An antibody Fv against a bacterial DUF2267 domain

The most distinctive residue of this site was a leucine, a greasy side chain at the end of a strongly acidic loop, with helices alongside. It belonged to our target, a bacterial DUF2267 domain-containing protein. All structures here were modeled, so every effect on binding was a prediction rather than a measurement.

The target sequence was: MPFPSEYQRATDHFCAFLTEVRDRCGYGSSHQAYTTVQGVFQVFRCRLSLADAIRFAGALPVGMRALFIADWDPDEERLPFIDHAQMNCEVSQLRSEHNFSTRTAIEEVATCLWLHVDREKLEAVLAKLPTAAADFWSPV

The starting Fv was: VH: EVQLLESGGGLVQPGGSLRLSCAASGFKFRNYSMGWVRQAPGKGLEWVSSIKSNGGSTYYADSVKGRFTISRDNSKNTLYLQMNSLRAEDTAVYYCAKRLSRIVPGALAYWGQGTLVTVSS VL: DIQMTQSPSSLSASVGDRVTITCRASQYVFFAMNWYQQKPGKAPKLLIYSATILRSGVPSRFSGSGSGTDFTLTISSLQPEDFATYYCQQSSNKPRTFGQGTKVEIK

Computed backbone of the complex, before any changes:
Amino acid sequence: MPFPSEYQRATDHFCAFLTEVRDRCGYGSSHQAYTTVQGVFQVFRCRLSLADAIRFAGALPVGMRALFIADWDPDEERLPFIDHAQMNCEVSQLRSEHNFSTRTAIEEVATCLWLHVDREKLEAVLAKLPTAAADFWSPV
Amino acid sequence: EVQLLESGGGLVQPGGSLRLSCAASGFKFRNYSMGWVRQAPGKGLEWVSSIKSNGGSTYYADSVKGRFTISRDNSKNTLYLQMNSLRAEDTAVYYCAKRLSRIVPGALAYWGQGTLVTVSS
Amino acid sequence: DIQMTQSPSSLSASVGDRVTITCRASQYVFFAMNWYQQKPGKAPKLLIYSATILRSGVPSRFSGSGSGTDFTLTISSLQPEDFATYYCQQSSNKPRTFGQGTKVEIK
């Protein structure tokens, strides 16, 4: 039975993205890449309104979109955007039992994200978000 | 809105036992680490114990280790503190507390009203 | 365990005064330092988290500074409702630990 190609290739596309993150960050496993991406998404989404988070999620490929919204309490008190060094520390603290997140995890994941999304679609969504949200995903 | 309600405090003799409960509402309790903080009369705040969201890891202050057991029932949105071998120095108001978010390390944004535990002969 | 030392233990001040409370951690806590206000008979209230970030709804006269081991809470112009006890708390390491408190009293 035919399925939409987006869903048929979703797992392969997500695994390719994680492989890119693993290789750029120098991680020993794709699991380390997975938990790093998870942390980056969690740190980012807690700074968005629910509406803006849904808009951003809509620009992501299927596998990344699922990870972005997983385990989310949208009623949680919203945090302000702060400098990247502090947000990278938050990512590292989410993974404290593993102690392997890089100091530049946000920037590295952002670089990989832009290689693995529809760039025009992501650019259009980021243009409608607060400036700090767009800046979060800027590669250096 | 986040609400935390402690219960189970009271008067108990040294060596006795008491179980505190904290009923939680207004957030996805199962997604958060939870903890207990106590305050002896006229004294400062002391962290007592915390438990990870799935109950898999528990942590205790040295002053209570081996005597107190933290637990949770995610189906009932309830946090517990079993206190055994109570001593006079355990006399305090016990607060249940919730983090500001899952992201910010350990900042306790939401507190219950507290429940008084008095240990005396 | 990381010990938290606040200074001073108490202070007297007048409405309108600038108040400074310091907190020193016995080990590096980076910016995982939180500040609480507590009034008699009430639960503590989170004012500042991550050393410098003001919680939503907290007046802008409160500010936090520092990183690593040395931290400061400042009240730029003391108001009548600010007479309370203030606690610092590190959340870098378990067990999370509090300073002993600083009581701010009316002069």

Numbering ran sequentially along each chain. Binder residues carry a VH or VL label, and unlabeled residues are the target's. At the start, VH CDR-H3 lay against that leucine, Leu79, and the helices, while VL reached Ile82 and Gln86. Each design was compared with the best so far, the reference.

We began with VH L100D, which seemed to hurt predicted binding badly. VH Leu100 had rested against Glu77 and Leu79, and the variant could not be placed reliably. A carboxylate presumably suited neither an acidic neighbor nor a greasy one.

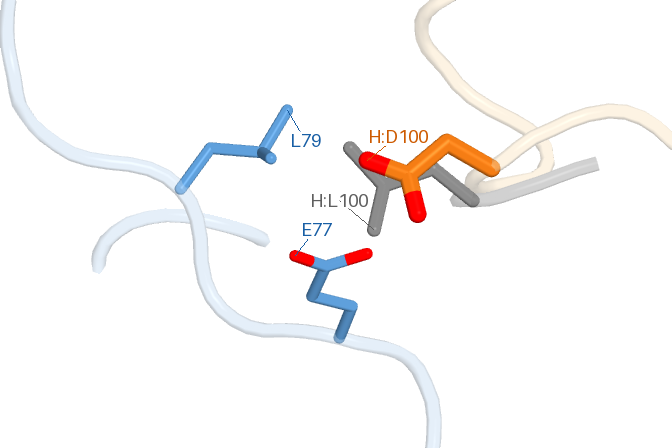
VH L100D near Glu77 and Leu79, with the old side chain gray, the new one orange and target residues blue. Only one of the repeated predictions is pictured each time, with dashes for its possible hydrogen bonds; some don't hold up in repeat predictions, and the text doesn't count them.

With VH I103V+VL F30D, affinity improved in silico, and this became the reference. The shorter VH Val103 kept Gln42, Val43, Cys46 and Leu94 but let go of Leu79 and Glu90. VL Asp30 met Cys89, where the phenylalanine had found no steady partner. VL Ser50 and VL Thr52 gained hydrogen bonds to Gln86, while VH Ser101 lost its bond to Glu76. Neither edit could be credited alone.

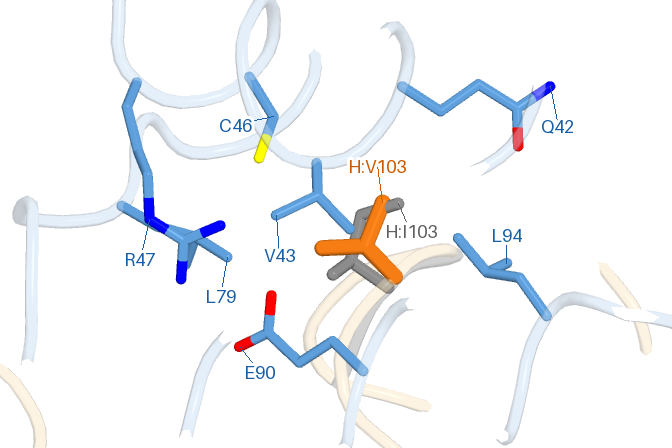
VH I103V among Gln42, Val43, Cys46 and Leu94.

VL T52S was predicted to be about as good a binder as the reference, which stayed. Both side chains hydrogen-bonded to Gln86, suggesting that threonine's methyl added little.

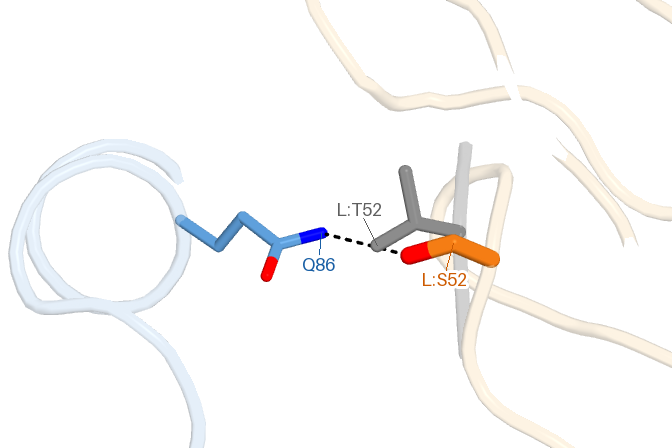
VL T52S beside Gln86.

Introduced into the reference, VH V104F+VH P105A+VL T52Q produced a large computed loss. The old residues had engaged Leu79, then Glu90 and Gln93, then Gln86, respectively. No trustworthy complex emerged, so added bulk and a loosened CDR-H3 remained only suspects.

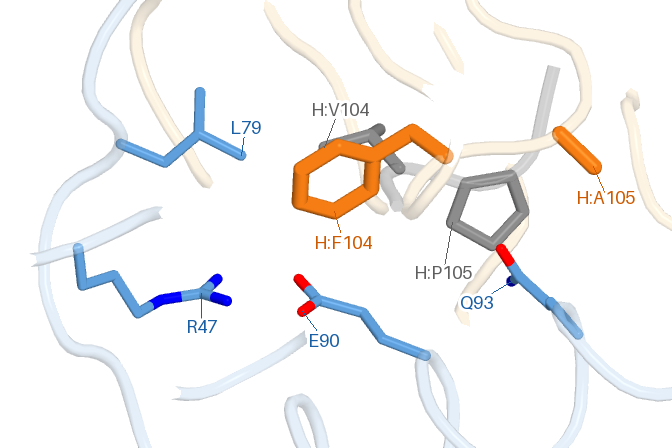
VH V104F+VH P105A near Leu79, Glu90 and Gln93.

The framework edit VL Y49D seemed not to matter for predicted binding and was left behind. The tyrosine had only grazed Leu79 and Pro80, so there was probably little to lose. The aspartate made no steady contact, though elsewhere VH Lys28 paired with Asp73.

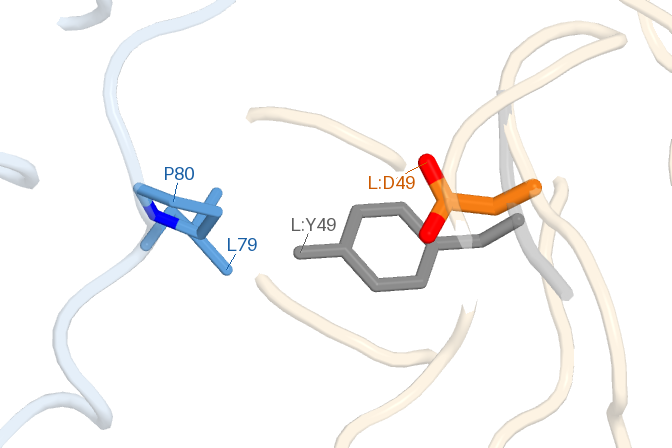
VL Y49D near Leu79 and Pro80.

For VL F31Y, modeled affinity was on par with the reference, and we kept phenylalanine. Either ring lay against Ala85, Gln86 and Cys89, and the added hydroxyl found no bonding partner.

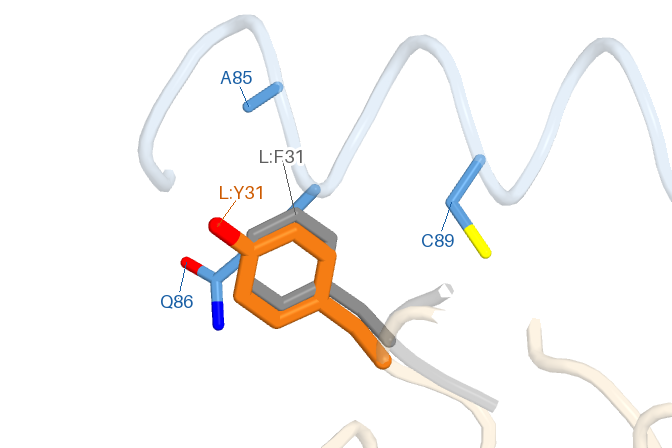
VL F31Y against Ala85, Gln86 and Cys89.

VL I53V was a stronger predicted binder and became the reference. Both residues made hydrophobic contact with Ile82, so the contacts did not explain the gain.

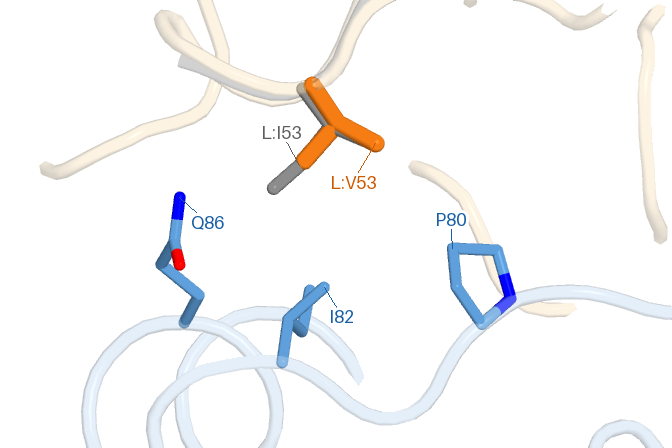
VL I53V near Pro80, Ile82 and Gln86.

VH N31D+VH L100D produced a loss in computed binding. VH Asp31 gave up a faint touch on Asp73, and VH Asp100 traded packing on Leu79 for a brush with Glu76. Some packing appeared elsewhere, but VH Arg102 lost bonds to Asp71 and Glu76, and VH Tyr110 its bond to Glu77. The acidic loop plausibly repelled the added charges.

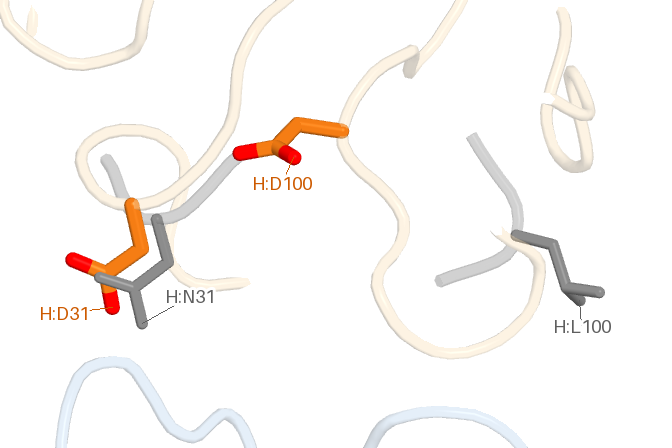
VH N31D+VH L100D, with the old binder laid onto the new pose and no target residue close enough to draw.

VL F31P+VL V53I+VL R55W seemed to hurt predicted binding severely. The edits removed the ring on Ala85, Gln86 and Cys89, restored the previously less favored isoleucine by Ile82, and took away the arginine paired with Glu77. Without a dependable pose, we could not divide the blame.

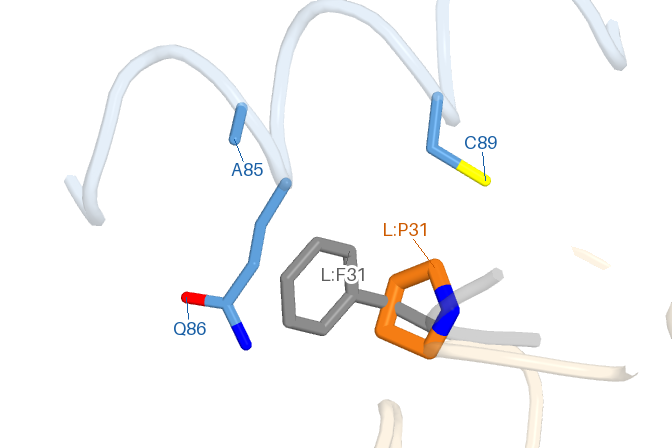
VL F31P by Ala85, Gln86 and Cys89.

With VH Y110W+VL D30S, affinity declined in silico. Tryptophan, lacking tyrosine's hydroxyl, lost the hydrogen bond to Glu77, and serine hardly reached Cys89. VL Tyr28 also lost its bond to Arg103. Either edit could have been responsible.

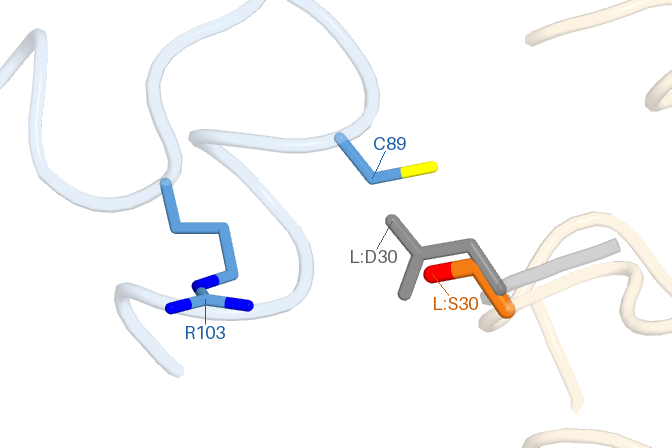
VL D30S near Cys89 and Arg103.

VH R102Q was a stronger binder in the model and became the reference. The arginine had formed a salt bridge with Asp71 but also sat close to the positive Arg45. Glutamine kept the hydrogen bond to the Asp71 backbone and the bond from its own backbone to Glu76, while VH Lys28 and VH Tyr32 settled against Asp73. Relief from repulsion apparently outweighed the lost salt bridge.

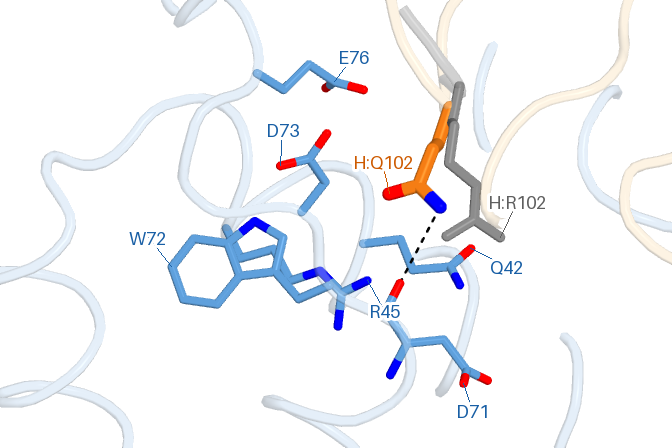
VH R102Q near Arg45, Asp71, Asp73 and Glu76.

VH S101M+VL R55N+VL S92N produced a predicted loss. Methionine spread beyond Glu76 to Cys46, Glu77 and Leu79, while VH Tyr32 lost its hold on Asp73 and Glu76. VL Asn55 could not replace the salt bridge to Glu77, and VL position 92 stayed marginal by Gln93. New bonds to Asp73 from VH Lys28 and VH Gln102 evidently did not compensate.

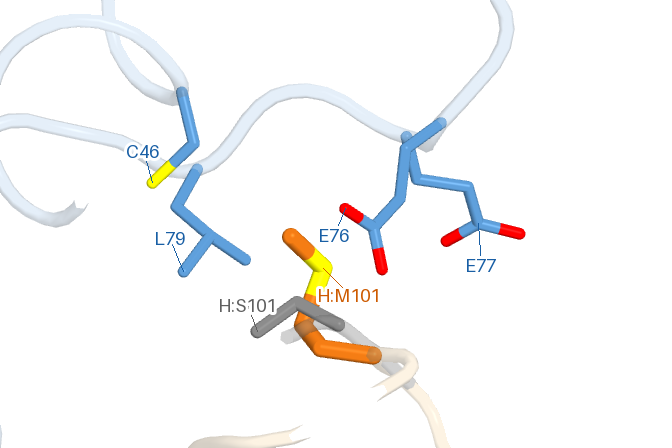
VH S101M among Cys46, Glu76, Glu77 and Leu79.

VH L100D+VH Y110V+VL Y49A seemed to hurt computed binding greatly. VH Asp100 put a negative charge near Glu77 where leucine had packed, VH Val110 lost the hydrogen bond to that glutamate, and VL Ala49 fell short of Leu79 and Pro80. Repulsion was again a likely contributor.

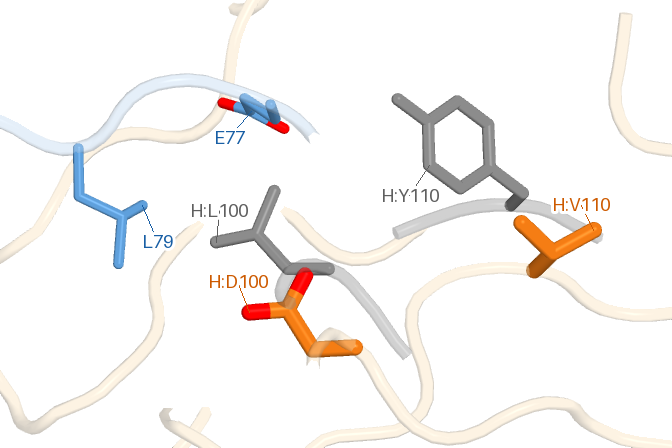
VH L100D+VH Y110V near Glu77 and Leu79.

For VH S101L, affinity declined steeply in silico. Like methionine, leucine reached Cys46, Glu76, Glu77 and Leu79, and VL gained contacts too. But VH Val103 came off Cys46, and VH Tyr32 stopped packing on Asp73. A large side chain here probably displaced its neighbors, so touching more of the target was no advantage.

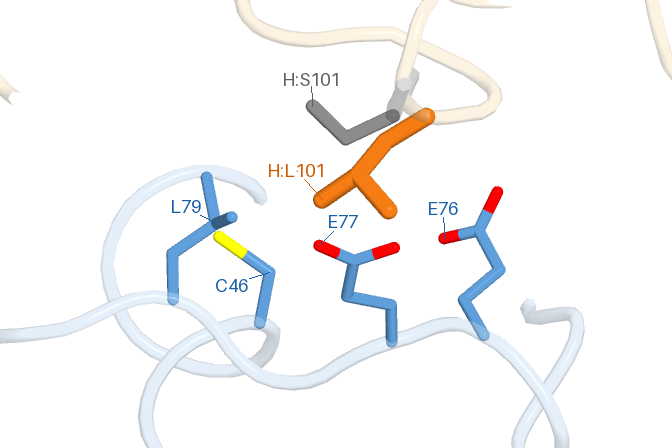
VH S101L among Cys46, Glu76, Glu77 and Leu79.

VH N31L+VH V104L+VL T52N was a stronger predicted binder and became the reference. VH Leu31 and VH Leu104 turned glancing contacts into packing on Asp73 and Glu90, respectively, and VL Asn52 kept the bond to Gln86. VH Lys28 gained salt bridges with Asp73 and Asp75, and VH Ser101 hydrogen-bonded to Glu76 again, though VH Leu100 left Glu77. The credit belonged to the set.

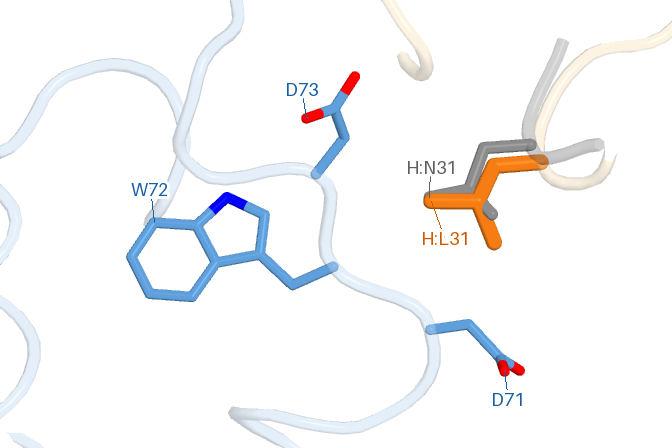
VH N31L near Asp71, Trp72 and Asp73.

VH L104F+VL Y49D+VL S92N produced a large loss in modeled binding. Phenylalanine touched Leu79 as well as Glu90, VH Ser101 lost its bond to Glu76, and both VL positions lost faint contacts. Since VL Y49D had been neutral earlier, and both designs with VH Phe104 fared badly, the ring was the leading suspect, though never tested alone.

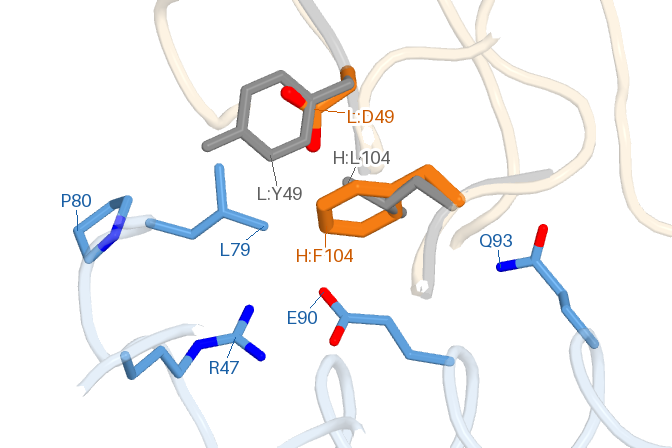
VH L104F+VL Y49D near Leu79, Pro80 and Glu90.

The best design therefore carried VH N31L+R102Q+I103V+V104L and VL F30D+T52N+I53V. It was predicted to bind far better than the start, with a confidently modeled interface.

Its sequence was: VH: EVQLLESGGGLVQPGGSLRLSCAASGFKFRLYSMGWVRQAPGKGLEWVSSIKSNGGSTYYADSVKGRFTISRDNSKNTLYLQMNSLRAEDTAVYYCAKRLSQVLPGALAYWGQGTLVTVSS VL: DIQMTQSPSSLSASVGDRVTITCRASQYVDFAMNWYQQKPGKAPKLLIYSANVLRSGVPSRFSGSGSGTDFTLTISSLQPEDFATYYCQQSSNKPRTFGQGTKVEIK

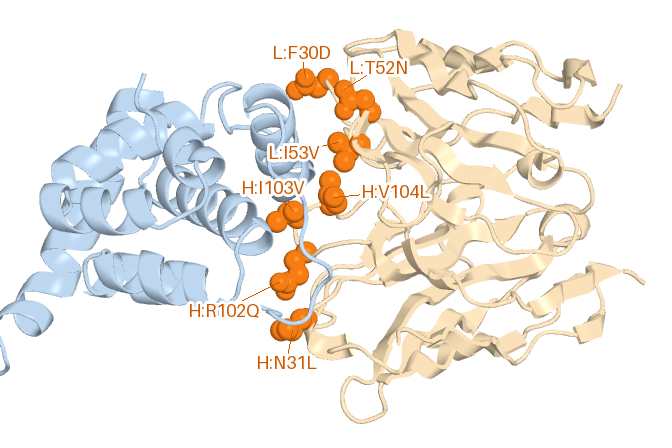
The whole final complex, with the target pale blue, the binder pale orange and side chains changed from the start as orange spheres.

So what did this target want? The predictions favored modest aliphatic side chains in CDR-H3: VH Leu100 on Leu79, VH Val103 among Gln42, Val43, Cys46 and Leu94, and VH Leu104 on Glu90, with VH Pro105 on Gln93. Along the acidic loop, they favored a small VH Ser101, a neutral, polar VH Gln102, and VH Lys28, VH Leu31 and VH Tyr32 around Asp73. On the VL side, the favored arrangement had Asp30 of VL on Cys89, a ring at position 31, a compact hydrogen-bonding residue at 52 for Gln86, and valine at 53 for Ile82. VH Lys52 and VL Lys94 paired with Glu97, although neither was varied.

The predictions argued against aspartate at VH 100, bulk at VH 101, a positive charge near Arg45 and, less certainly, phenylalanine at VH 104. Designs replacing VH Tyr110 or VL Arg55 also fared worse, but always alongside other edits, and neither residue held Glu77 in the final model. Overall, fitting the local space and charge seemed to count for more than adding contacts.